Reading a nanobody interface on diaminopimelate epimerase

The surface this nanobody covers on diaminopimelate epimerase from Bacillaceae has two parts: a stretch of strand near the start of the target chain and a helix, rich in aromatic side chains, near its end. All the structures and outcomes that follow are computed by a structure prediction model rather than measured, so real binding may differ.

Target sequence: MSEDYAFRFHIKDSYPIDKPETKEAVVFTKIKTKAGDILFEGDVRVHVTSIGIFPVVKDIASAVSNKSLRQLLTAEVKRYVRPHRNFL

Starting nanobody: QVQLQESGGGLVQAGGSLRLSCAASGTSVSDLTVGWYRQAPGKERELVAGIFVSGFIFYADSVKSRFTISRDNAKNTVYLQMNSLKPEDTAVYYCAAIDERPTGGMYWGQGTQVTVSS

In silico complex, binder last:
Amino acid sequence: MSEDYAFRFHIKDSYPIDKPETKEAVVFTKIKTKAGDILFEGDVRVHVTSIGIFPVVKDIASAVSNKSLRQLLTAEVKRYVRPHRNFL
Amino acid sequence: QVQLQESGGGLVQAGGSLRLSCAASGTSVSDLTVGWYRQAPGKERELVAGIFVSGFIFYADSVKSRFTISRDNAKNTVYLQMNSLKPEDTAVYYCAAIDERPTGGMYWGQGTQVTVSS
Repeated sequence: MSEDYAFRFHIKDSYPIDKPETKEAVVFTKIKTKAGDILFEGDVRVHVTSIGIFPVVKDIASAVSNKSLRQLLTAEVKRYVRPHRNFL
Repeated sequence: QVQLQESGGGLVQAGGSLRLSCAASGTSVSDLTVGWYRQAPGKERELVAGIFVSGFIFYADSVKSRFTISRDNAKNTVYLQMNSLKPEDTAVYYCAAIDERPTGGMYWGQGTQVTVSS
């Protein structure tokens, strides 16, 4: 599934936003190919709510253009953020 | 496997200070997001402070300005400096870590008792 790509994530910041029970996490994101080429390096905002974790669609779309990679990035950043929920 | 060992708890009078230590082994503390939790009798465990790999720091409102979390990579240890202690700070304090490496998990220490007398 992610055999062609390597993902690295770090939470840089978190703060409440103007939506009920919602925190916005700022996640540094780096995507490399297996060959070591950097496809993306920057921030992806992720909304953390009582009912789920929702990466900001605009930030996913800005990071990568490939539809399959967008779906993979969405899944991978959610998987990364989920165990941090208690710290946010 | 990551292991965490808390120390530094004890009995202290209100207004006093304690420093808790969370010594990590199995990986560098620079790979860990570390949090301090506390649990008083009959209450749920609550996060009081955390330090992320990035250096981002969280404090609960109830301890803000009185507690300071820090990390010493050379000693592979995270500290919680607790000043101006109050009886309501009485609890077992636990450190917890998220291993930020790709195969990481979440780990807990055994806890250290802090008792603040009035």

Residues are numbered sequentially along each chain, not by an antibody scheme. At the outset, the binder's Val53, Ser54 and Phe56, all in CDR2, lie along the target strand from His10 to Ser14. The binder's Thr33, Leu47, Phe52 and Ile98 gather around target Phe87 on the helix, and its Glu100 reaches target Tyr80 and His84. This design is our first running best, and each mutant is made from the running best and compared with it.

What happens with Val34Thr/Gly104Asp? The binder's Val34, in CDR1, only grazes target Phe87, and its Gly104, in CDR3, has no lasting contact with the target.

Prediction: Computed binding goes down, and the pair is dropped. The mutant cannot be placed reliably on the target, so there are no new contacts to read. Both replacements add polarity, and this mutant alone cannot tell us which is responsible.

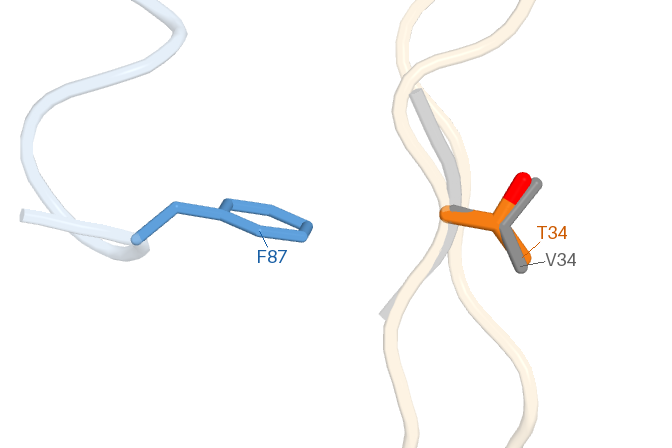
Val34Thr beside target Phe87, with the old side chain in gray, the new one in orange and the target in blue. In every panel, a dashed line is a polar contact in that particular model; the discussion ignores those that don't recur across predictions.

What does one added hydroxyl do in Phe52Tyr? The binder's Phe52, in CDR2, bridges strand and helix, resting against target Ile11, His84, Phe87 and Leu88.

Prediction: This mutant is predicted to bind far worse, and no dependable bound arrangement emerges. The ring sits in largely nonpolar surroundings, which probably offer a hydroxyl neither room nor a hydrogen bond partner to replace the water it leaves behind.

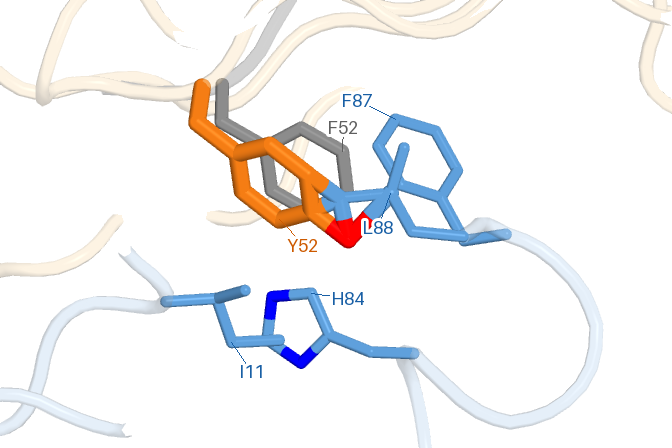
Phe52Tyr among target Ile11, His84, Phe87 and Leu88.

And what of Phe52Gly, which takes the same ring away from target Ile11, His84, Phe87 and Leu88?

Prediction: Computed binding goes down sharply, and the binder's position becomes uncertain. Glycine presumably leaves a hollow between strand and helix. Together, the two mutants suggest a site that needs to be filled with a nonpolar group of the right size. Phe52 stays.

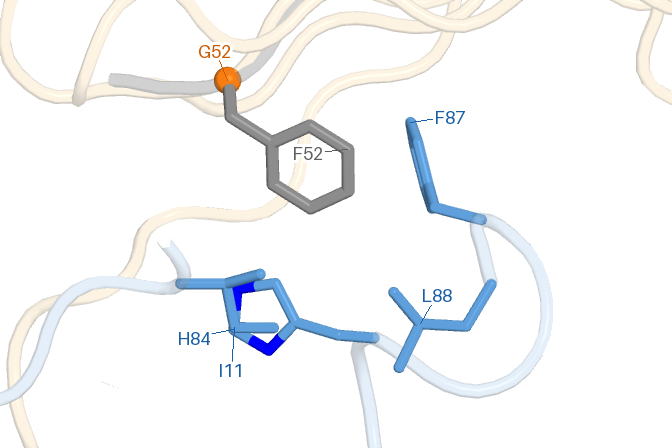
Phe52Gly laid onto the earlier design's pose, with target Ile11, His84, Phe87 and Leu88.

How does Ile98Met fare, exchanging one hydrophobic side chain for another? The binder's Ile98, in CDR3, lies against target His84 and Phe87.

Prediction: It is predicted to bind far worse, with no trustworthy placement, so Ile98 remains. Isoleucine is branched and compact, whereas methionine is longer and more flexible. Shape therefore seems to matter here as well as hydrophobicity.

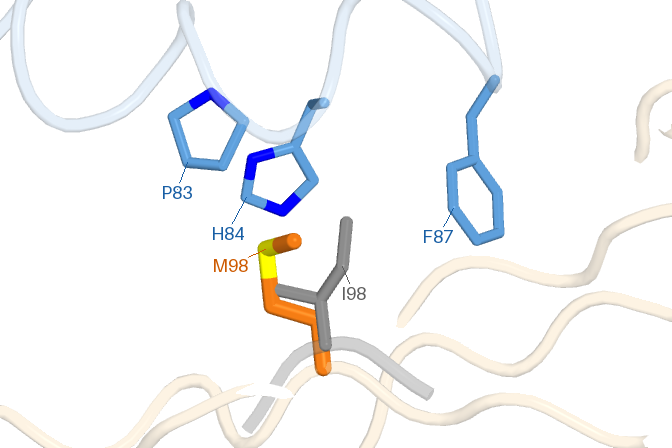
Ile98Met with target Pro83, His84 and Phe87.

What would you expect from Ser54Asp? The binder's Ser54, in CDR2, makes a hydrogen bond to the backbone of target Ile11.

Prediction: Computed binding goes down steeply, and serine is retained. The modelled complex is too uncertain to inspect, but chemistry offers a likely reason. A serine hydroxyl can donate a hydrogen bond, while a charged aspartate side chain can only accept one and is costly to bury against a strand.

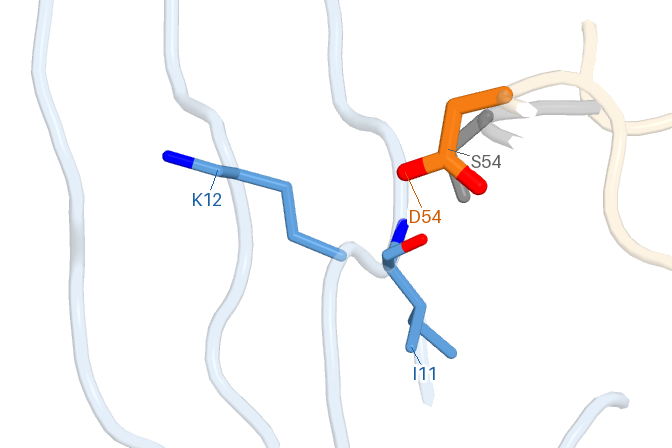
Ser54Asp laid onto the earlier design's pose, next to target Ile11 and Lys12.

What follows from Glu100Asp/Thr103Leu, both in CDR3? The binder's Glu100 hydrogen bonds to target Tyr80 and His84 and leans on Tyr80, while its Thr103 makes no consistent contact.

Prediction: The mutant is predicted to bind better and becomes the running best. Asp100 keeps the glutamate's contacts with a shorter side chain, and Leu103 still finds no regular partner. Elsewhere, binder Thr33 now touches and hydrogen bonds to target His84, and binder Leu47 meets target Asn86. A shorter acid may draw the helix closer, but the replacements arrive together and neither can take the credit alone.

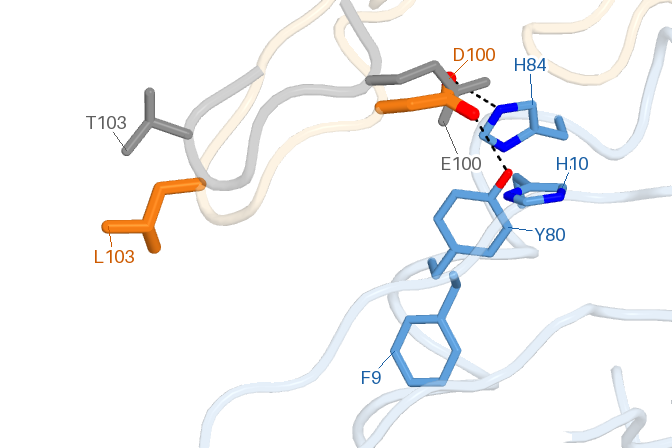
Glu100Asp/Thr103Leu with target Phe9, His10, Tyr80 and His84.

What if an aromatic ring gives way to a small amide, as in Phe58Asn? In the running best, the binder's Phe58, in CDR2, rests on target Phe87.

Prediction: Computed binding goes up, and Asn58 is carried forward. It forms a hydrogen bond to the backbone of target Phe87. In the binder's framework, Tyr37 gains a hydrogen bond to the backbone of target Asn86 and settles against Asn86 and Phe87, while Leu47 lets go of Asn86. The end of a helix exposes unpaired backbone groups, which may explain why an amide suits this spot.

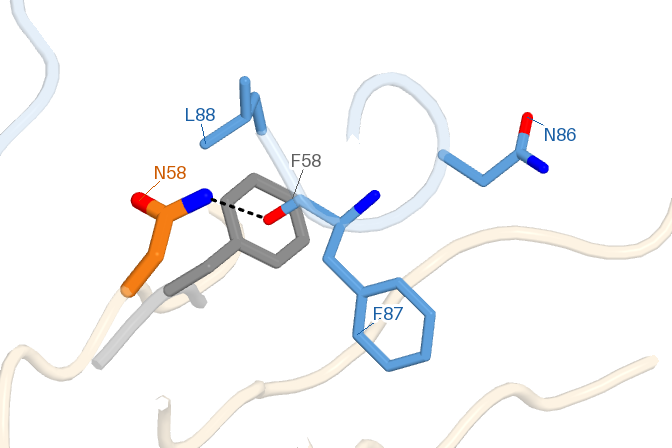
Phe58Asn near target Asn86, Phe87 and Leu88.

What does Ile98Gly do? By now the binder's Ile98 contacts target Pro83 as well as His84 and Phe87.

Prediction: The glycine mutant is predicted to bind far worse and is set aside. Gly98 scarcely reaches target His84 and Phe87. Although binder Ala96 picks up Phe87, binder Phe52 loses target His84, and binder Asp100 loses both its hydrogen bond and its packing with target Tyr80. Taken with the methionine result, this suggests that isoleucine's particular shape seats the helix for its neighbours.

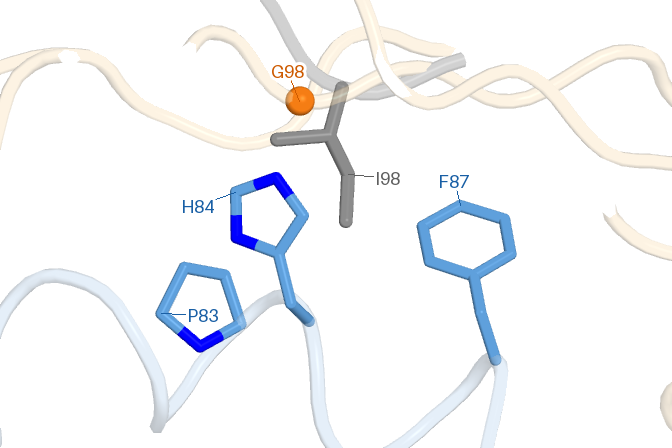
Ile98Gly facing target Pro83, His84 and Phe87.

How does a larger side chain behave in Leu103Trp? The binder's Leu103 at this stage just brushes target Arg79.

Prediction: Computed binding is about the same, so leucine stays. Trp103 brushes Arg79 just as lightly, and binder Tyr37 loses its packing against target Asn86. The extra bulk apparently finds nothing to fill at this edge of the interface.

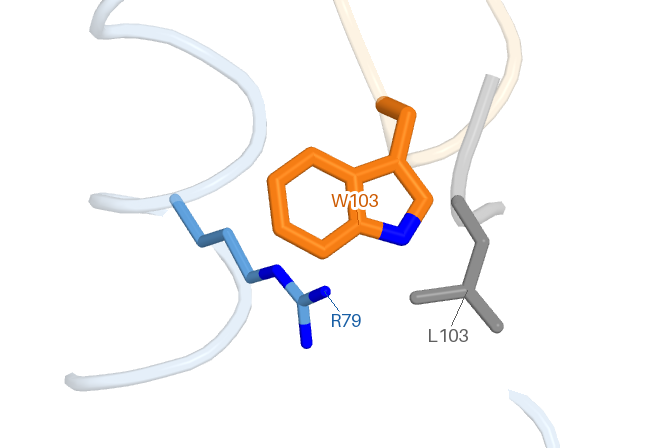
Leu103Trp beside target Arg79.

What about its neighbour, with Pro102Asn? The binder's Pro102, in CDR3, makes only glancing contact with target Phe7 and Arg8.

Prediction: This mutant is predicted to bind far better and takes over as the running best. Asn102 itself has no stable contact with the target. Around it, however, binder Ala96 meets target Phe87, binder Leu103 meets target Tyr80, and binder Met106 meets target Asn86, while binder Tyr37 gives up its packing on Asn86 and Phe87. Proline restricts the backbone, so replacing it plausibly lets CDR3 settle along the helix.

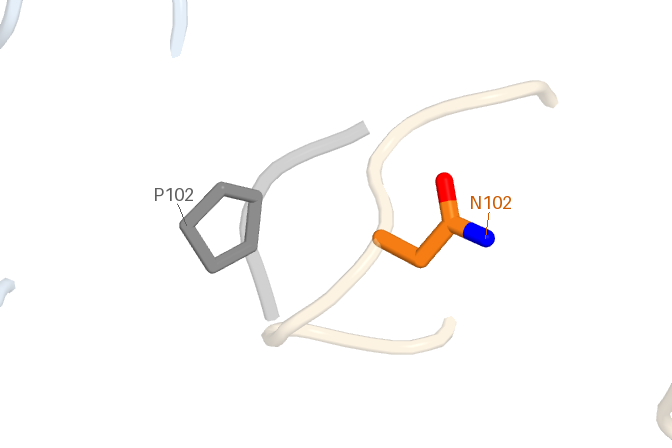
Pro102Asn, with the old binder laid onto the new pose and no target residue close enough to draw.

Where does Ile57Thr/Gly104Asp lead? Neither the binder's Ile57, in CDR2, nor its Gly104 is in regular contact with the target.

Prediction: Computed binding holds roughly level, and the running best is unchanged. Neither new side chain engages the target, which probably explains the tolerance. Binder Ala96 slips off target Phe87 at no evident cost.

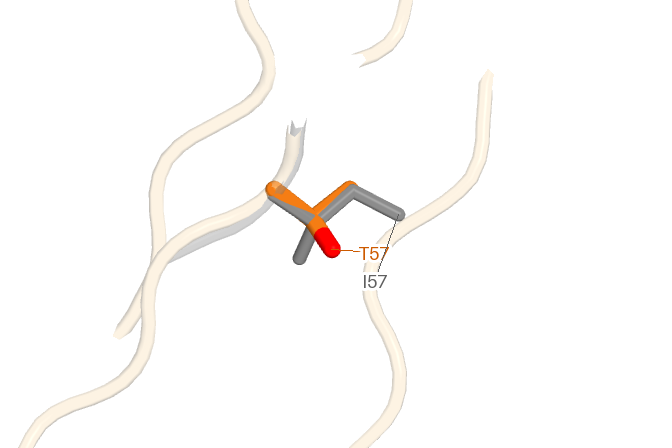
Ile57Thr, with no target residue near enough to show.

What does Gly104Asp do alone, placing a charge where the binder's glycine has no target partner?

Prediction: It is predicted to bind about as well and is not adopted. Asp104 forms no lasting contact, though binder Tyr37 returns to target Phe87. This hints that Val34Thr caused the loss in the first mutant, but the surrounding design has changed since then, so doubt remains.

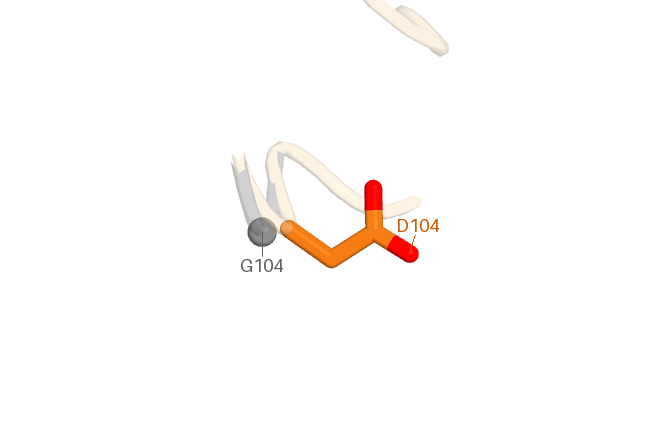
Gly104Asp, with no target residue within drawing range.

How does the strand respond to Phe56Thr? The binder's Phe56, in CDR2, lies across target Lys12, Asp13 and Ser14.

Prediction: Computed binding goes down a long way, and Phe56 is kept. Thr56 touches target Lys12 and hydrogen bonds to its backbone, but no longer covers Asp13 or Ser14. Binder Ala96 also loses target Phe87. A broad ring can pack well even over polar residues, and the new hydrogen bond seems a poor exchange for that coverage.

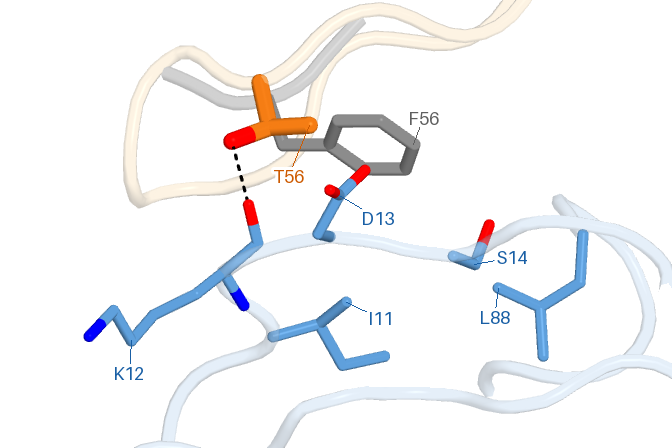
Phe56Thr with target Ile11, Lys12, Asp13, Ser14 and Leu88.

What of Ile57Thr by itself? The binder's Ile57 sits between two contact residues but has no steady partner on the target.

Prediction: There is little change in computed binding, and isoleucine stays. Thr57 makes no regular contact either, and binder Ala96 again loses target Phe87. With each replacement now tested alone, the level result for Ile57Thr/Gly104Asp does not appear to hide opposing effects.

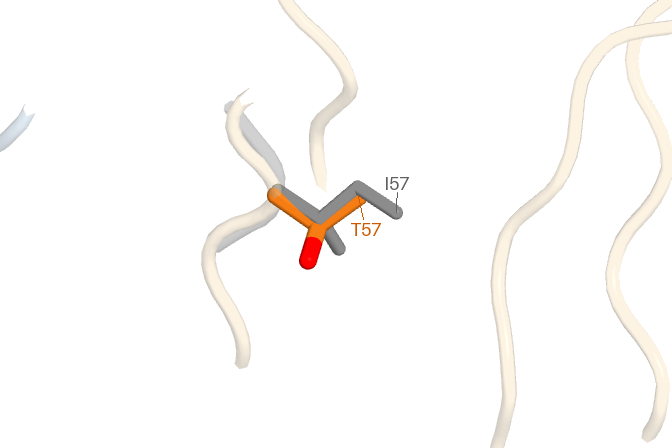
Ile57Thr in close-up, with no target residue close enough to appear.

What happens when an amide becomes an acid of similar size, in Asn58Asp? The binder's Asn58 hydrogen bonds to the backbone of target Phe87.

Prediction: The acid is predicted to bind worse, so Asn58 remains. Asp58 loses that bond and only skims target Lys23, although binder Tyr37 gains contact with target Phe87 and binder Leu103 with target Pro83. Of phenylalanine, asparagine and aspartate, only asparagine has a side chain that donates hydrogen bonds, a likely reason it does best here.

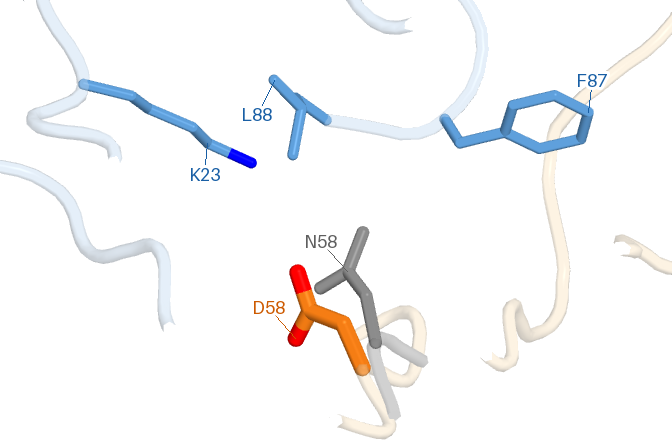
Asn58Asp with target Lys23, Phe87 and Leu88.

What comes of Asp100His? The binder's Asp100 hydrogen bonds to target Tyr80 and His84 and lies against Tyr80.

Prediction: Computed binding goes down, and aspartate is retained. His100 still touches target Tyr80, and it adds contact with His10 and a hydrogen bond to the backbone of Phe9. But the bonds to Tyr80 and His84 vanish, and binder Ala96 and Met106 part from target Phe87 and Asn86, respectively. Both acids tried here make those bonds, suggesting that a carboxylate helps tie CDR3 to the helix.

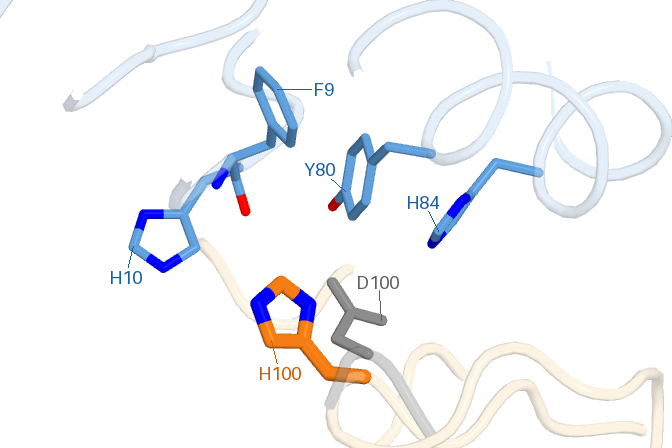
Asp100His among target Phe9, His10, Tyr80 and His84.

The best design overall carries Phe58Asn/Glu100Asp/Pro102Asn/Thr103Leu. It is predicted to bind far better than the starting nanobody, and its interface is modelled with confidence.

Final nanobody: QVQLQESGGGLVQAGGSLRLSCAASGTSVSDLTVGWYRQAPGKERELVAGIFVSGFINYADSVKSRFTISRDNAKNTVYLQMNSLKPEDTAVYYCAAIDDRNLGGMYWGQGTQVTVSS

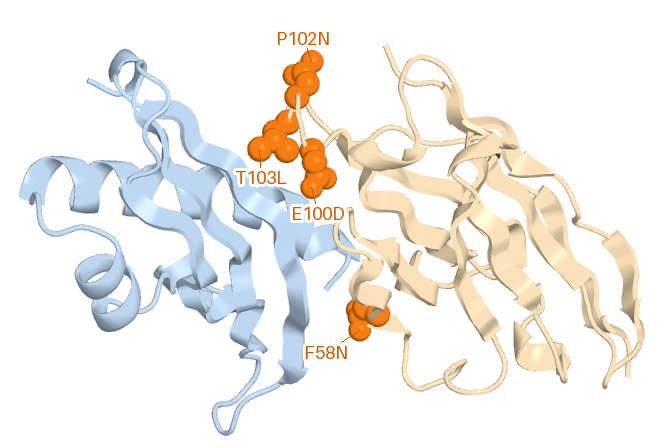
The whole final complex, with the target in pale blue, the binder in pale orange and the side chains that differ from the start as orange spheres.

So what does this target want from a binder? The predictions favor a closely fitted nonpolar cluster around target His84 and Phe87, built on phenylalanine at binder position 52 and isoleucine at 98. Along the target strand, they favor a small hydrogen bond donor at binder position 54 and a broad aromatic ring at 56. At the helix, they favor an amide at binder position 58 for the backbone of target Phe87, and an acid at 100 for target Tyr80 and His84. They also prefer asparagine to proline at binder position 102, apparently for its effect on the surrounding loop.

Binder positions 57 and 104 tolerate the replacements tried, and 103 accepts tryptophan about as well as leucine. The predictions argue against hollowing out or reshaping the nonpolar cluster, shrinking the ring at 56, trading the acid at 100 for histidine, and putting a negative charge at 54 or 58, where the binder meets the target's backbone.